Target, adenylyl-sulfate kinase from Micrococcaceae: MAPDVQSVFLNGTVGSGKTTTGEALHQLLIEDGLSSAMLDLDQLRRVWPAPSTDRFNHELELRNLHAVAGNYREVGVRRFILAGVIERADEVDRYHEALGGGELDVVRLDPLLEIVHTRLRNRHQPDSPELTWHLNRSAELGQILDQAQVDTHVIPLRSETPREVAQVIRTLIGW

Starting binder, a 67-residue minibinder: MSENLKSAYGITDEEFDKLFEKFLKLYEKKYGPPDDPESREKAYALFQRAFIDGYSDSDSVFFPFDQ

The predicted pose of the binder on its target:
Amino acid sequence: MAPDVQSVFLNGTVGSGKTTTGEALHQLLIEDGLSSAMLDLDQLRRVWPAPSTDRFNHELELRNLHAVAGNYREVGVRRFILAGVIERADEVDRYHEALGGGELDVVRLDPLLEIVHTRLRNRHQPDSPELTWHLNRSAELGQILDQAQVDTHVIPLRSETPREVAQVIRTLIGW
Amino acid sequence: MSENLKSAYGITDEEFDKLFEKFLKLYEKKYGPPDDPESREKAYALFQRAFIDGYSDSDSVFFPFDQ
Repeated sequence: MAPDVQSVFLNGTVGSGKTTTGEALHQLLIEDGLSSAMLDLDQLRRVWPAPSTDRFNHELELRNLHAVAGNYREVGVRRFILAGVIERADEVDRYHEALGGGELDVVRLDPLLEIVHTRLRNRHQPDSPELTWHLNRSAELGQILDQAQVDTHVIPLRSETPREVAQVIRTLIGW
Repeated sequence: MSENLKSAYGITDEEFDKLFEKFLKLYEKKYGPPDDPESREKAYALFQRAFIDGYSDSDSVFFPFDQ
């Protein structure tokens, strides 16, 4: 019998720092000599065009995750760090199944909206339709995630570094 | 009862079209109305990228206008 995998899903929207936090957490596990992988789920769906039956490649993402996680388990990976978004409780089970079972913690990174807006202004041209869209949308997305109640843990963020946040996550999930 | 269950990527066509109309008002304010088919496709592509980017930390947004 092989040991079960343990996974953490870093849940959050643009500006939450989930990718940089996930990289920092992976680095902590590497320093501890723990077999692990970090996956930015956006990279598993970045295909154009998307089919009409899977407008944003979500089903493709799940199929790719299943295949990639299987290959990683075969080479001995037992800890997975995922950066993505879960807005619905029924999606948690789908990710759990794609990972091959084991334990799955969903950890929400919840920065102050002011921090999110500062990061958005640094990413986009001033006065662009994209920036205005993101500034308006970010509060709405935060409320959607709050209402979804899918997170095992919620980490409010202010000025913590990615490594500091990763240490909190490691302690919360017992890694 | 039909199920307006929302997810980042499970949005209905009707909900997505309503969001596009909101984005289009922002687009028109900056660039003018996209009256021809090429301009309209560019506006739509820009919206699709903006919509997806709201769920990503990466600077991976691709703008079709640069091609």

The target site includes the phosphate-binding loop (Thr13 to Thr19), Arg123, a patch around Arg55, Phe56 and Glu87, and a helix bearing Pro129, Trp133 and His134. Every structure and binding outcome here is computed, not measured. Each round changes binder residues in the parent, the best design so far.

## Round 1

In simulations, Ile11Leu/Gly54Ile binds less favorably than the parent. Loop residue Ile11 has no steady contact, while Gly54, in helix 3, forms a backbone hydrogen bond with target Val14. The variant cannot be placed reliably; a branched side chain may disturb that bond.

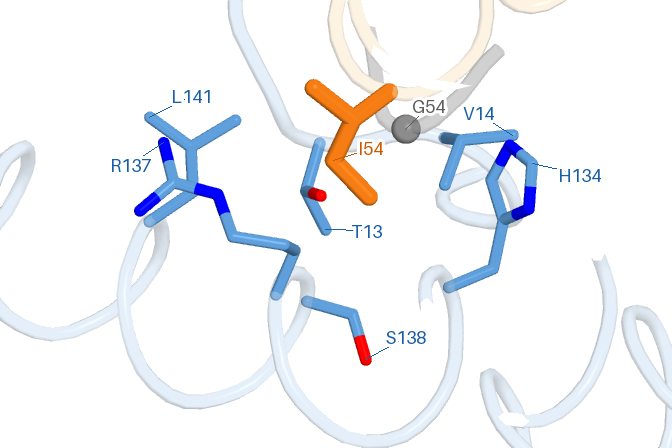
Gly54Ile near target Val14 and His134, with the old side chain gray, the new orange and target residues blue. Here and below, any dashes link polar atoms that lie close in one sampled model; the discussion ignores those that don't recur across predictions.

## Round 2

With Phe51Gln/Asp57Leu, predicted recognition deteriorates sharply, leaving the binding geometry unresolved. Phe51 in helix 3 rests against target Phe56, and loop residue Asp57 hydrogen-bonds to the target backbone from Gly15 to Thr19. Its carboxylate plausibly stands in for phosphate, which leucine cannot do.

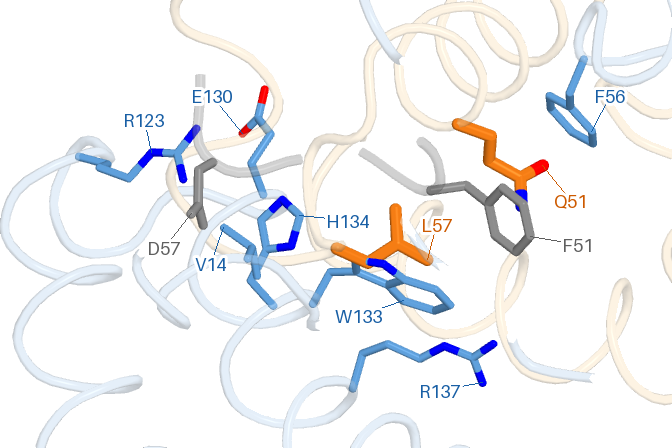
Phe51Gln/Asp57Leu overlaid on the parent's pose, near target Val14, Phe56 and Arg123.

## Round 3

Lys6Leu/Phe23Arg is expected to weaken binding greatly. Lys6 in helix 1 only grazes target Arg88, but Phe23 in helix 2 covers target Pro129 and Trp133. No dependable complex emerges, perhaps because a charge suits this nonpolar surface poorly.

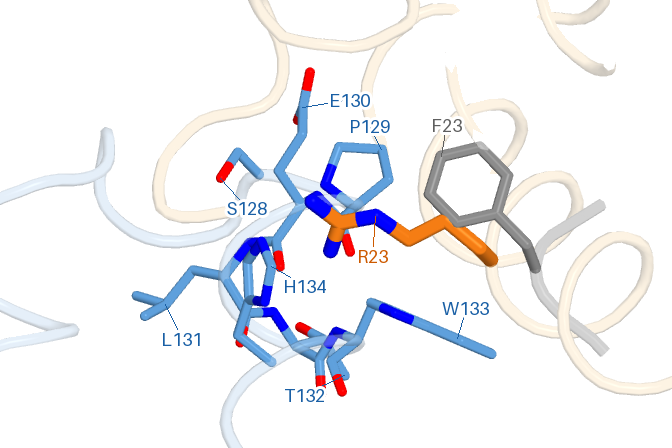
Phe23Arg overlaid on the parent's pose, near target Pro129 and Trp133.

## Round 4

For Ala8Asn/Tyr27Thr, we expect weaker binding than the parent's. Loop residue Ala8 skims target Val85 and Glu87, and Tyr27 in helix 2 skims target Pro129. The variant's placement is uncertain, which such marginal contacts do not explain.

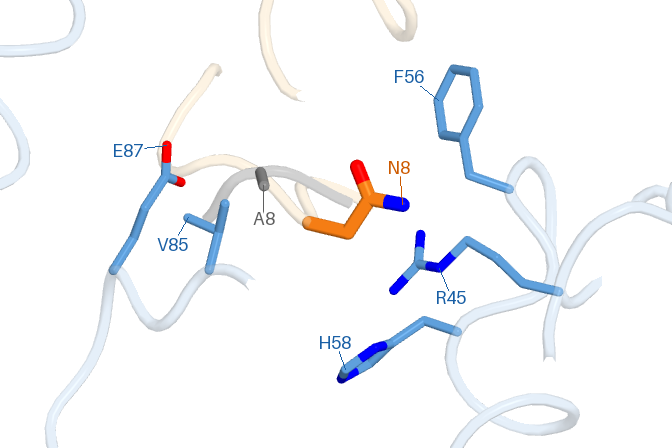
Ala8Asn overlaid on the parent's pose, near target Val85 and Glu87.

## Round 5

The prediction for Lys30Trp/Tyr44Phe is weakened binding, with no clear docking arrangement. Lys30 in helix 2 leans on target Pro129, while Tyr44 in helix 3 brushes target Arg55. Either tryptophan's bulk or the missing hydroxyl could be responsible.

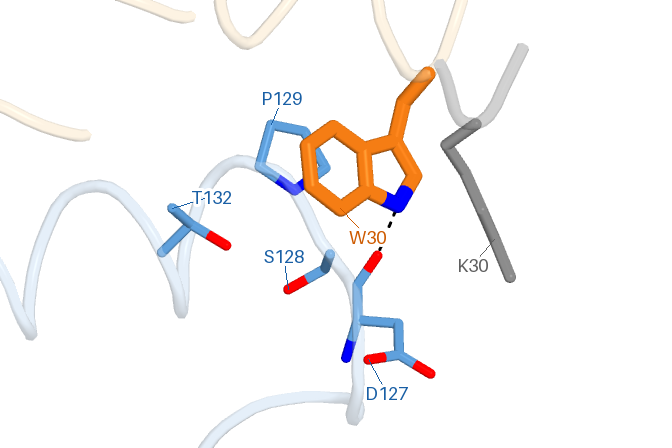
Lys30Trp near target Pro129 and Thr132.

## Round 6

According to the model, Leu19Phe/Phe23Tyr likely has little effect on binding. Both helix 2 positions keep their contact with target Trp133. Phe19 also reaches target Arg137, and Tyr23 hydrogen-bonds to target Glu130 while still covering Pro129. Binder Leu5 gains contacts, but Tyr9 and Leu46 lose some. Aromatic rings appear tolerated here, and the parent stays.

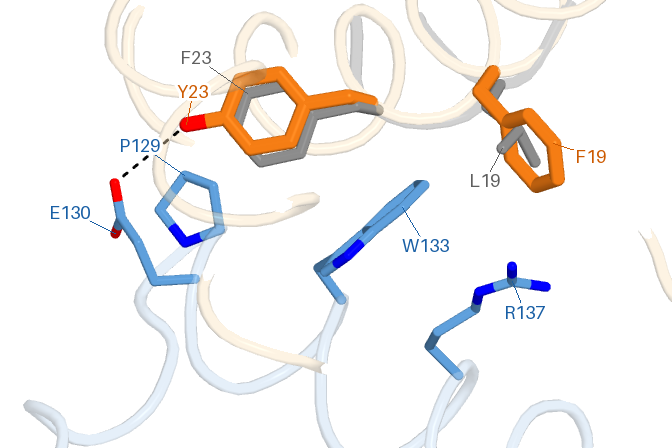
Leu19Phe/Phe23Tyr near target Pro129, Glu130, Trp133 and Arg137.

## Round 7

Simulated Leu26Lys/Leu46Ala binds far less favorably than the parent and finds no convincing position. Leu26 in helix 2 nestles against target Pro129, Thr132 and Trp133; Leu46 in helix 3 meets target Glu130. Adding charge and removing bulk probably erode the nonpolar face against this helix.

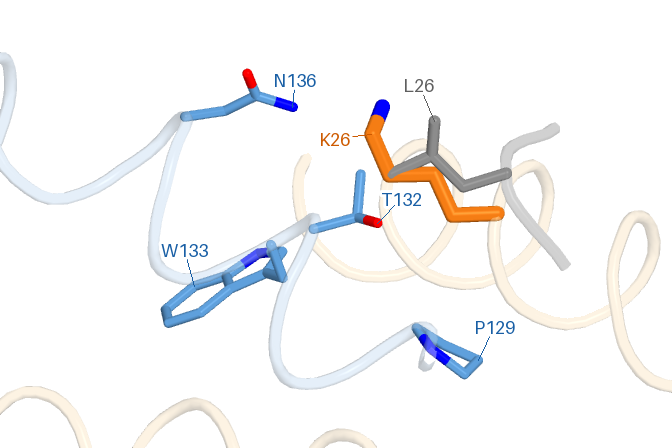
Leu26Lys near target Pro129, Thr132 and Trp133.

## Round 8

With Phe47Leu, recognition is predicted to deteriorate. Phe47 in helix 3 lies against target Trp133, whereas the variant has no trustworthy placement. This single change suggests that a smaller aliphatic group cannot replace the ring.

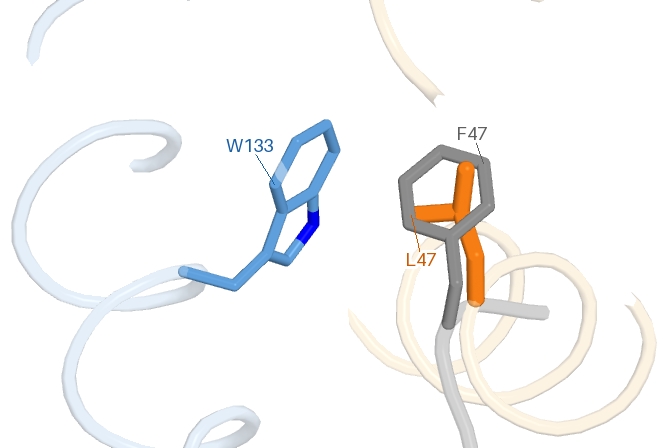
Phe47Leu beside target Trp133.

## Round 9

Leu26Val is expected to weaken binding, and the modeled complex is uncertain. Valine is still nonpolar, but it is shorter and less suited to helices, so it may fail to span target Pro129, Thr132 and Trp133 as leucine does.

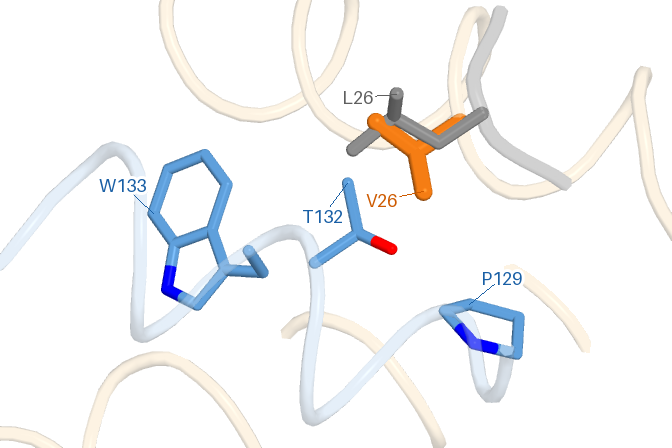
Leu26Val near target Pro129, Thr132 and Trp133.

## Round 10

For Glu3Asn/Tyr9Thr, we expect weaker binding than the parent's. Position 3 in helix 1 has no steady contact either way. Loop residue Tyr9 sits against target Arg45 and Phe56, whereas threonine only grazes target Phe56, His58 and Glu87. New contacts from binder Ala45, Gln48 and Ser56 apparently do not compensate.

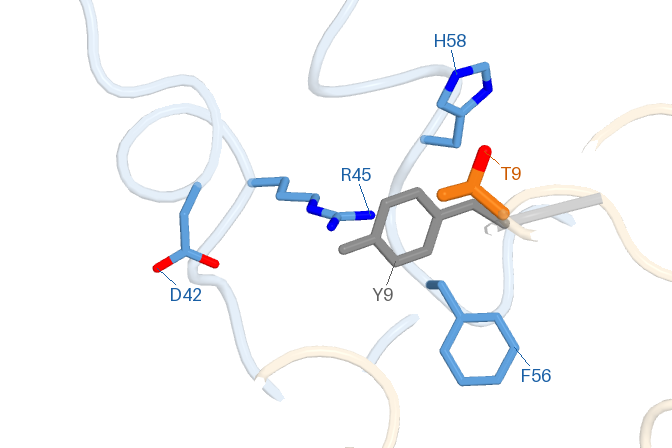
Tyr9Thr near target Arg45, Phe56 and His58.

## Round 11

Phe16Val/Ser58Lys is predicted to bind more weakly, without a well-defined complex. Phe16 in helix 2 covers target Arg55 and Phe56, and the backbone of loop residue Ser58 hydrogen-bonds to target Arg123. Valine offers less surface, and lysine may repel that arginine.

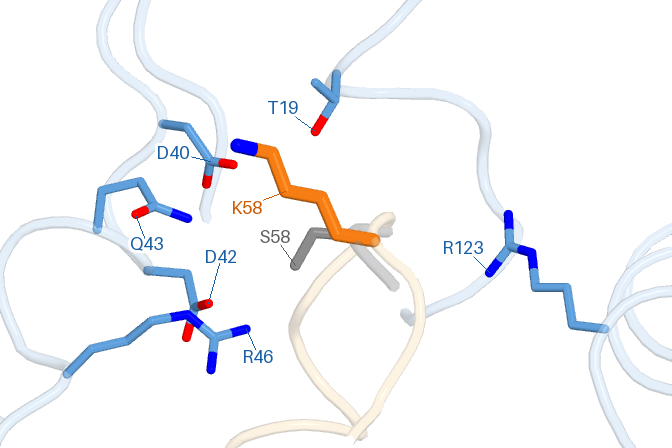
Ser58Lys near target Asp42, Arg46 and Arg123.

## Round 12

The model suggests that Tyr9Lys/Leu46Phe likely diminishes binding. Lys9 gives up the contacts with target Arg45 and Phe56 and merely skims Val85, Glu87, Arg88 and Glu91. Phe46 has only glancing contact with target Glu130. The binder shifts, and gains such as a salt bridge from its Lys22 to target Glu140 seem insufficient.

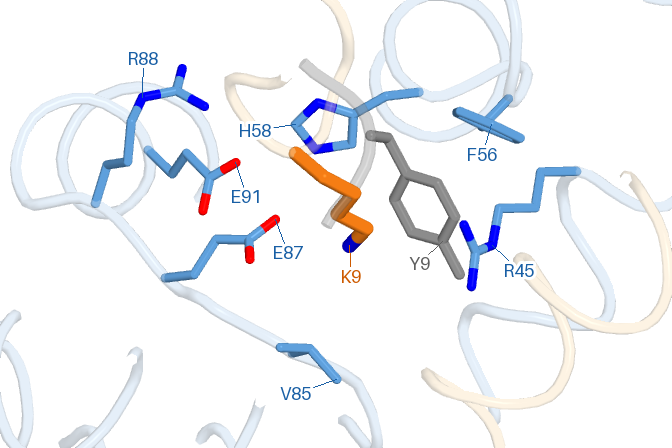
Tyr9Lys near target Arg45, Phe56, Glu87 and Glu91.

## Round 13

In simulations, Asp57Glu/Asp59Gly binds far less favorably than the parent and cannot be positioned with confidence. Glutamate keeps the charge but may be too long for the phosphate-binding loop. Glycine meanwhile removes the salt bridge from loop residue Asp59 to target Arg123.

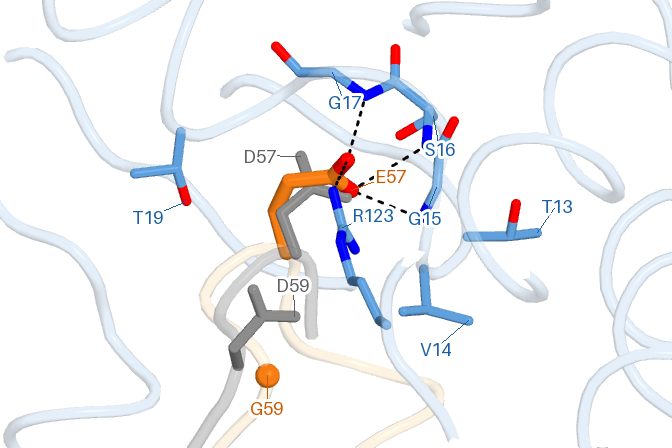
Asp57Glu/Asp59Gly near target Gly15, Ser16, Gly17 and Arg123.

## Round 14

With Tyr31Ser/Asp57Gln, predicted recognition deteriorates sharply, and the geometry is again unresolved. Serine removes a helix 2 ring that contacts target Pro129, and glutamine is neutral and longer than aspartate. Every Asp57 replacement fares badly, suggesting that both charge and length matter, although each has a companion change.

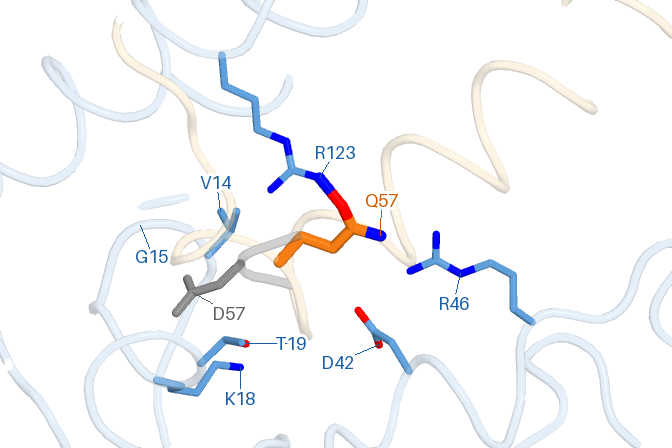
Asp57Gln near target Gly15, Lys18 and Thr19.

## Round 15

Tyr9Phe is expected to improve binding. The ring moves from target Arg45 and Phe56 to His58, and its backbone hydrogen-bonds to target Glu87. Binder Leu5 gains contacts with target Glu140, Gln143 and Ile144. Losing the hydroxyl may let the ring settle better while keeping the flat surface that threonine and lysine lack. This variant becomes the parent.

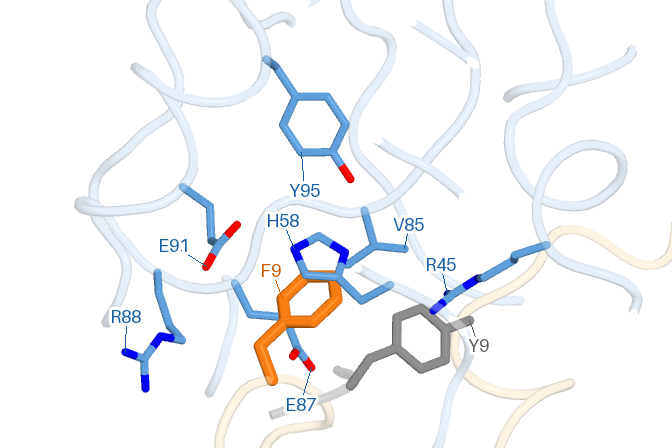
Tyr9Phe near target Arg45, His58 and Glu87.

## Round 16

For Asp53Glu/Gly54Asp, we expect stronger binding than the parent's. Position 53 in helix 3 remains peripheral. Asp54 keeps the backbone bond to target Val14, adds hydrogen bonds to target Trp133 and His134, and contacts Arg137 and Leu141, although binder Ser56 loses its bond to target Asp42. The position evidently has room for a side chain, and a short carboxylate may suit nearby donors better than isoleucine does. Both changes are kept, their contributions unseparated.

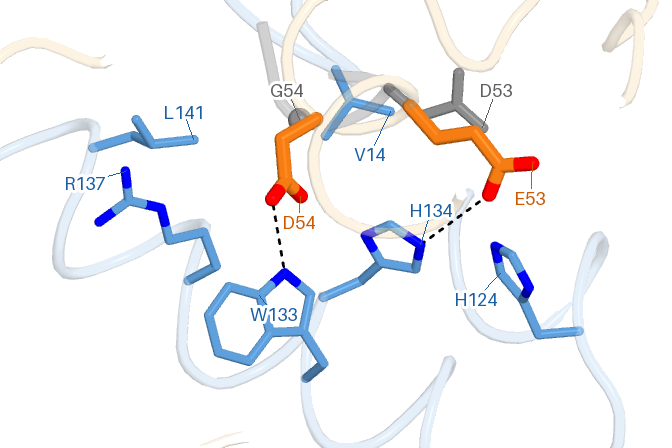
Asp53Glu/Gly54Asp near target Val14, Trp133, His134 and Arg137.

## Round 17

The prediction for Gly10Pro/Ala50Ile is improved binding. Gly10 only brushes target Arg88, whereas proline fits against target His58, Arg88 and Glu91 and may stiffen the binder's loop. In helix 3, Ile50 extends alanine's contact with target Trp133 to Glu130 and His134. Binder Ser7 gains hydrogen bonds to target Arg137, while Ala8 loses its backbone bond to target Glu87. Fuller packing plausibly explains the gain, and both changes carry forward.

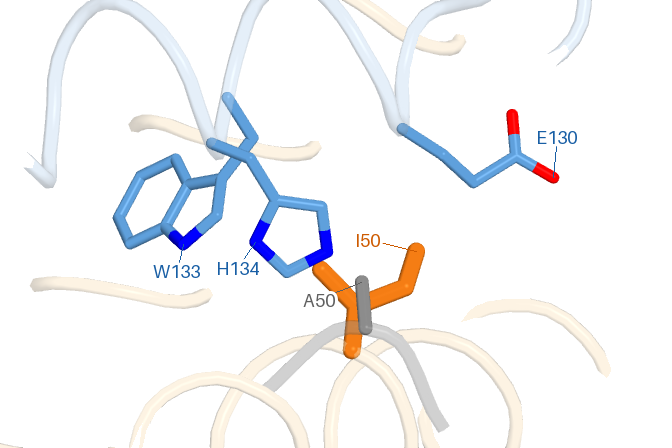
Ala50Ile near target Glu130, Trp133 and His134.

## Round 18

According to the model, Ser7Gly/Pro10Gly likely leaves binding about the same. Gly7 in helix 1 loses serine's hydrogen bonds to target Arg137, and Gly10 loses proline's packing. Binder Lys6 instead bonds to Arg137 through its backbone, and Leu5 gains contacts, possibly compensating. Proline thus appears dispensable, at least alongside Gly7. The parent stays.

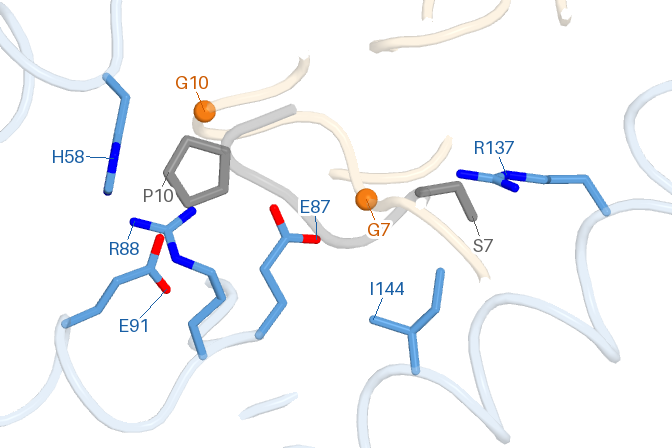
Ser7Gly/Pro10Gly near target His58, Arg88, Glu91 and Arg137.

## Final design

The best design comes from round 17, carries Tyr9Phe/Gly10Pro/Ala50Ile/Asp53Glu/Gly54Asp, and is predicted to bind far better than the start, with a confidently modeled interface.

Final binder: MSENLKSAFPITDEEFDKLFEKFLKLYEKKYGPPDDPESREKAYALFQRIFIEDYSDSDSVFFPFDQ

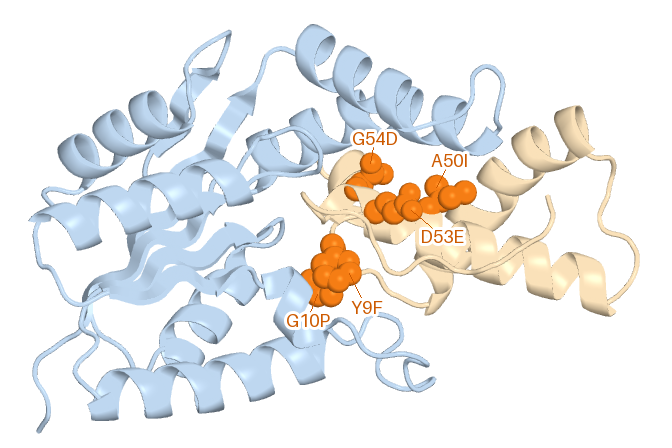
The final complex, with the target pale blue, the binder pale orange and side chains differing from the start as orange spheres.

## What the target wants

The predictions favor an acidic anchor: binder Asp57 in the target's phosphate-binding loop, with Asp59 paired to target Arg123. Nearby, they favor Asp54 with Glu53, both hydrogen-bonded to target His134 in the final model.

Around target Pro129 and Trp133, they favor a broad, largely nonpolar face, with leucine at binder position 26, phenylalanine at 47, isoleucine at 50, leucine or phenylalanine at 19, and phenylalanine or tyrosine at 23. Around target Phe56 and His58, they favor phenylalanine at 9, accompanied by Phe16 and Phe51. Positions 7 and 10 appear more permissive.

The predictions disfavor replacing Asp57, shrinking Leu26 or Phe47, putting positive charge at 23 or 26, removing the ring at 9, and placing isoleucine at 54. Only the preferences for Phe9 over tyrosine, Leu26 over valine and Phe47 over leucine rest on single changes; the others are inferred from paired changes and modeled contacts.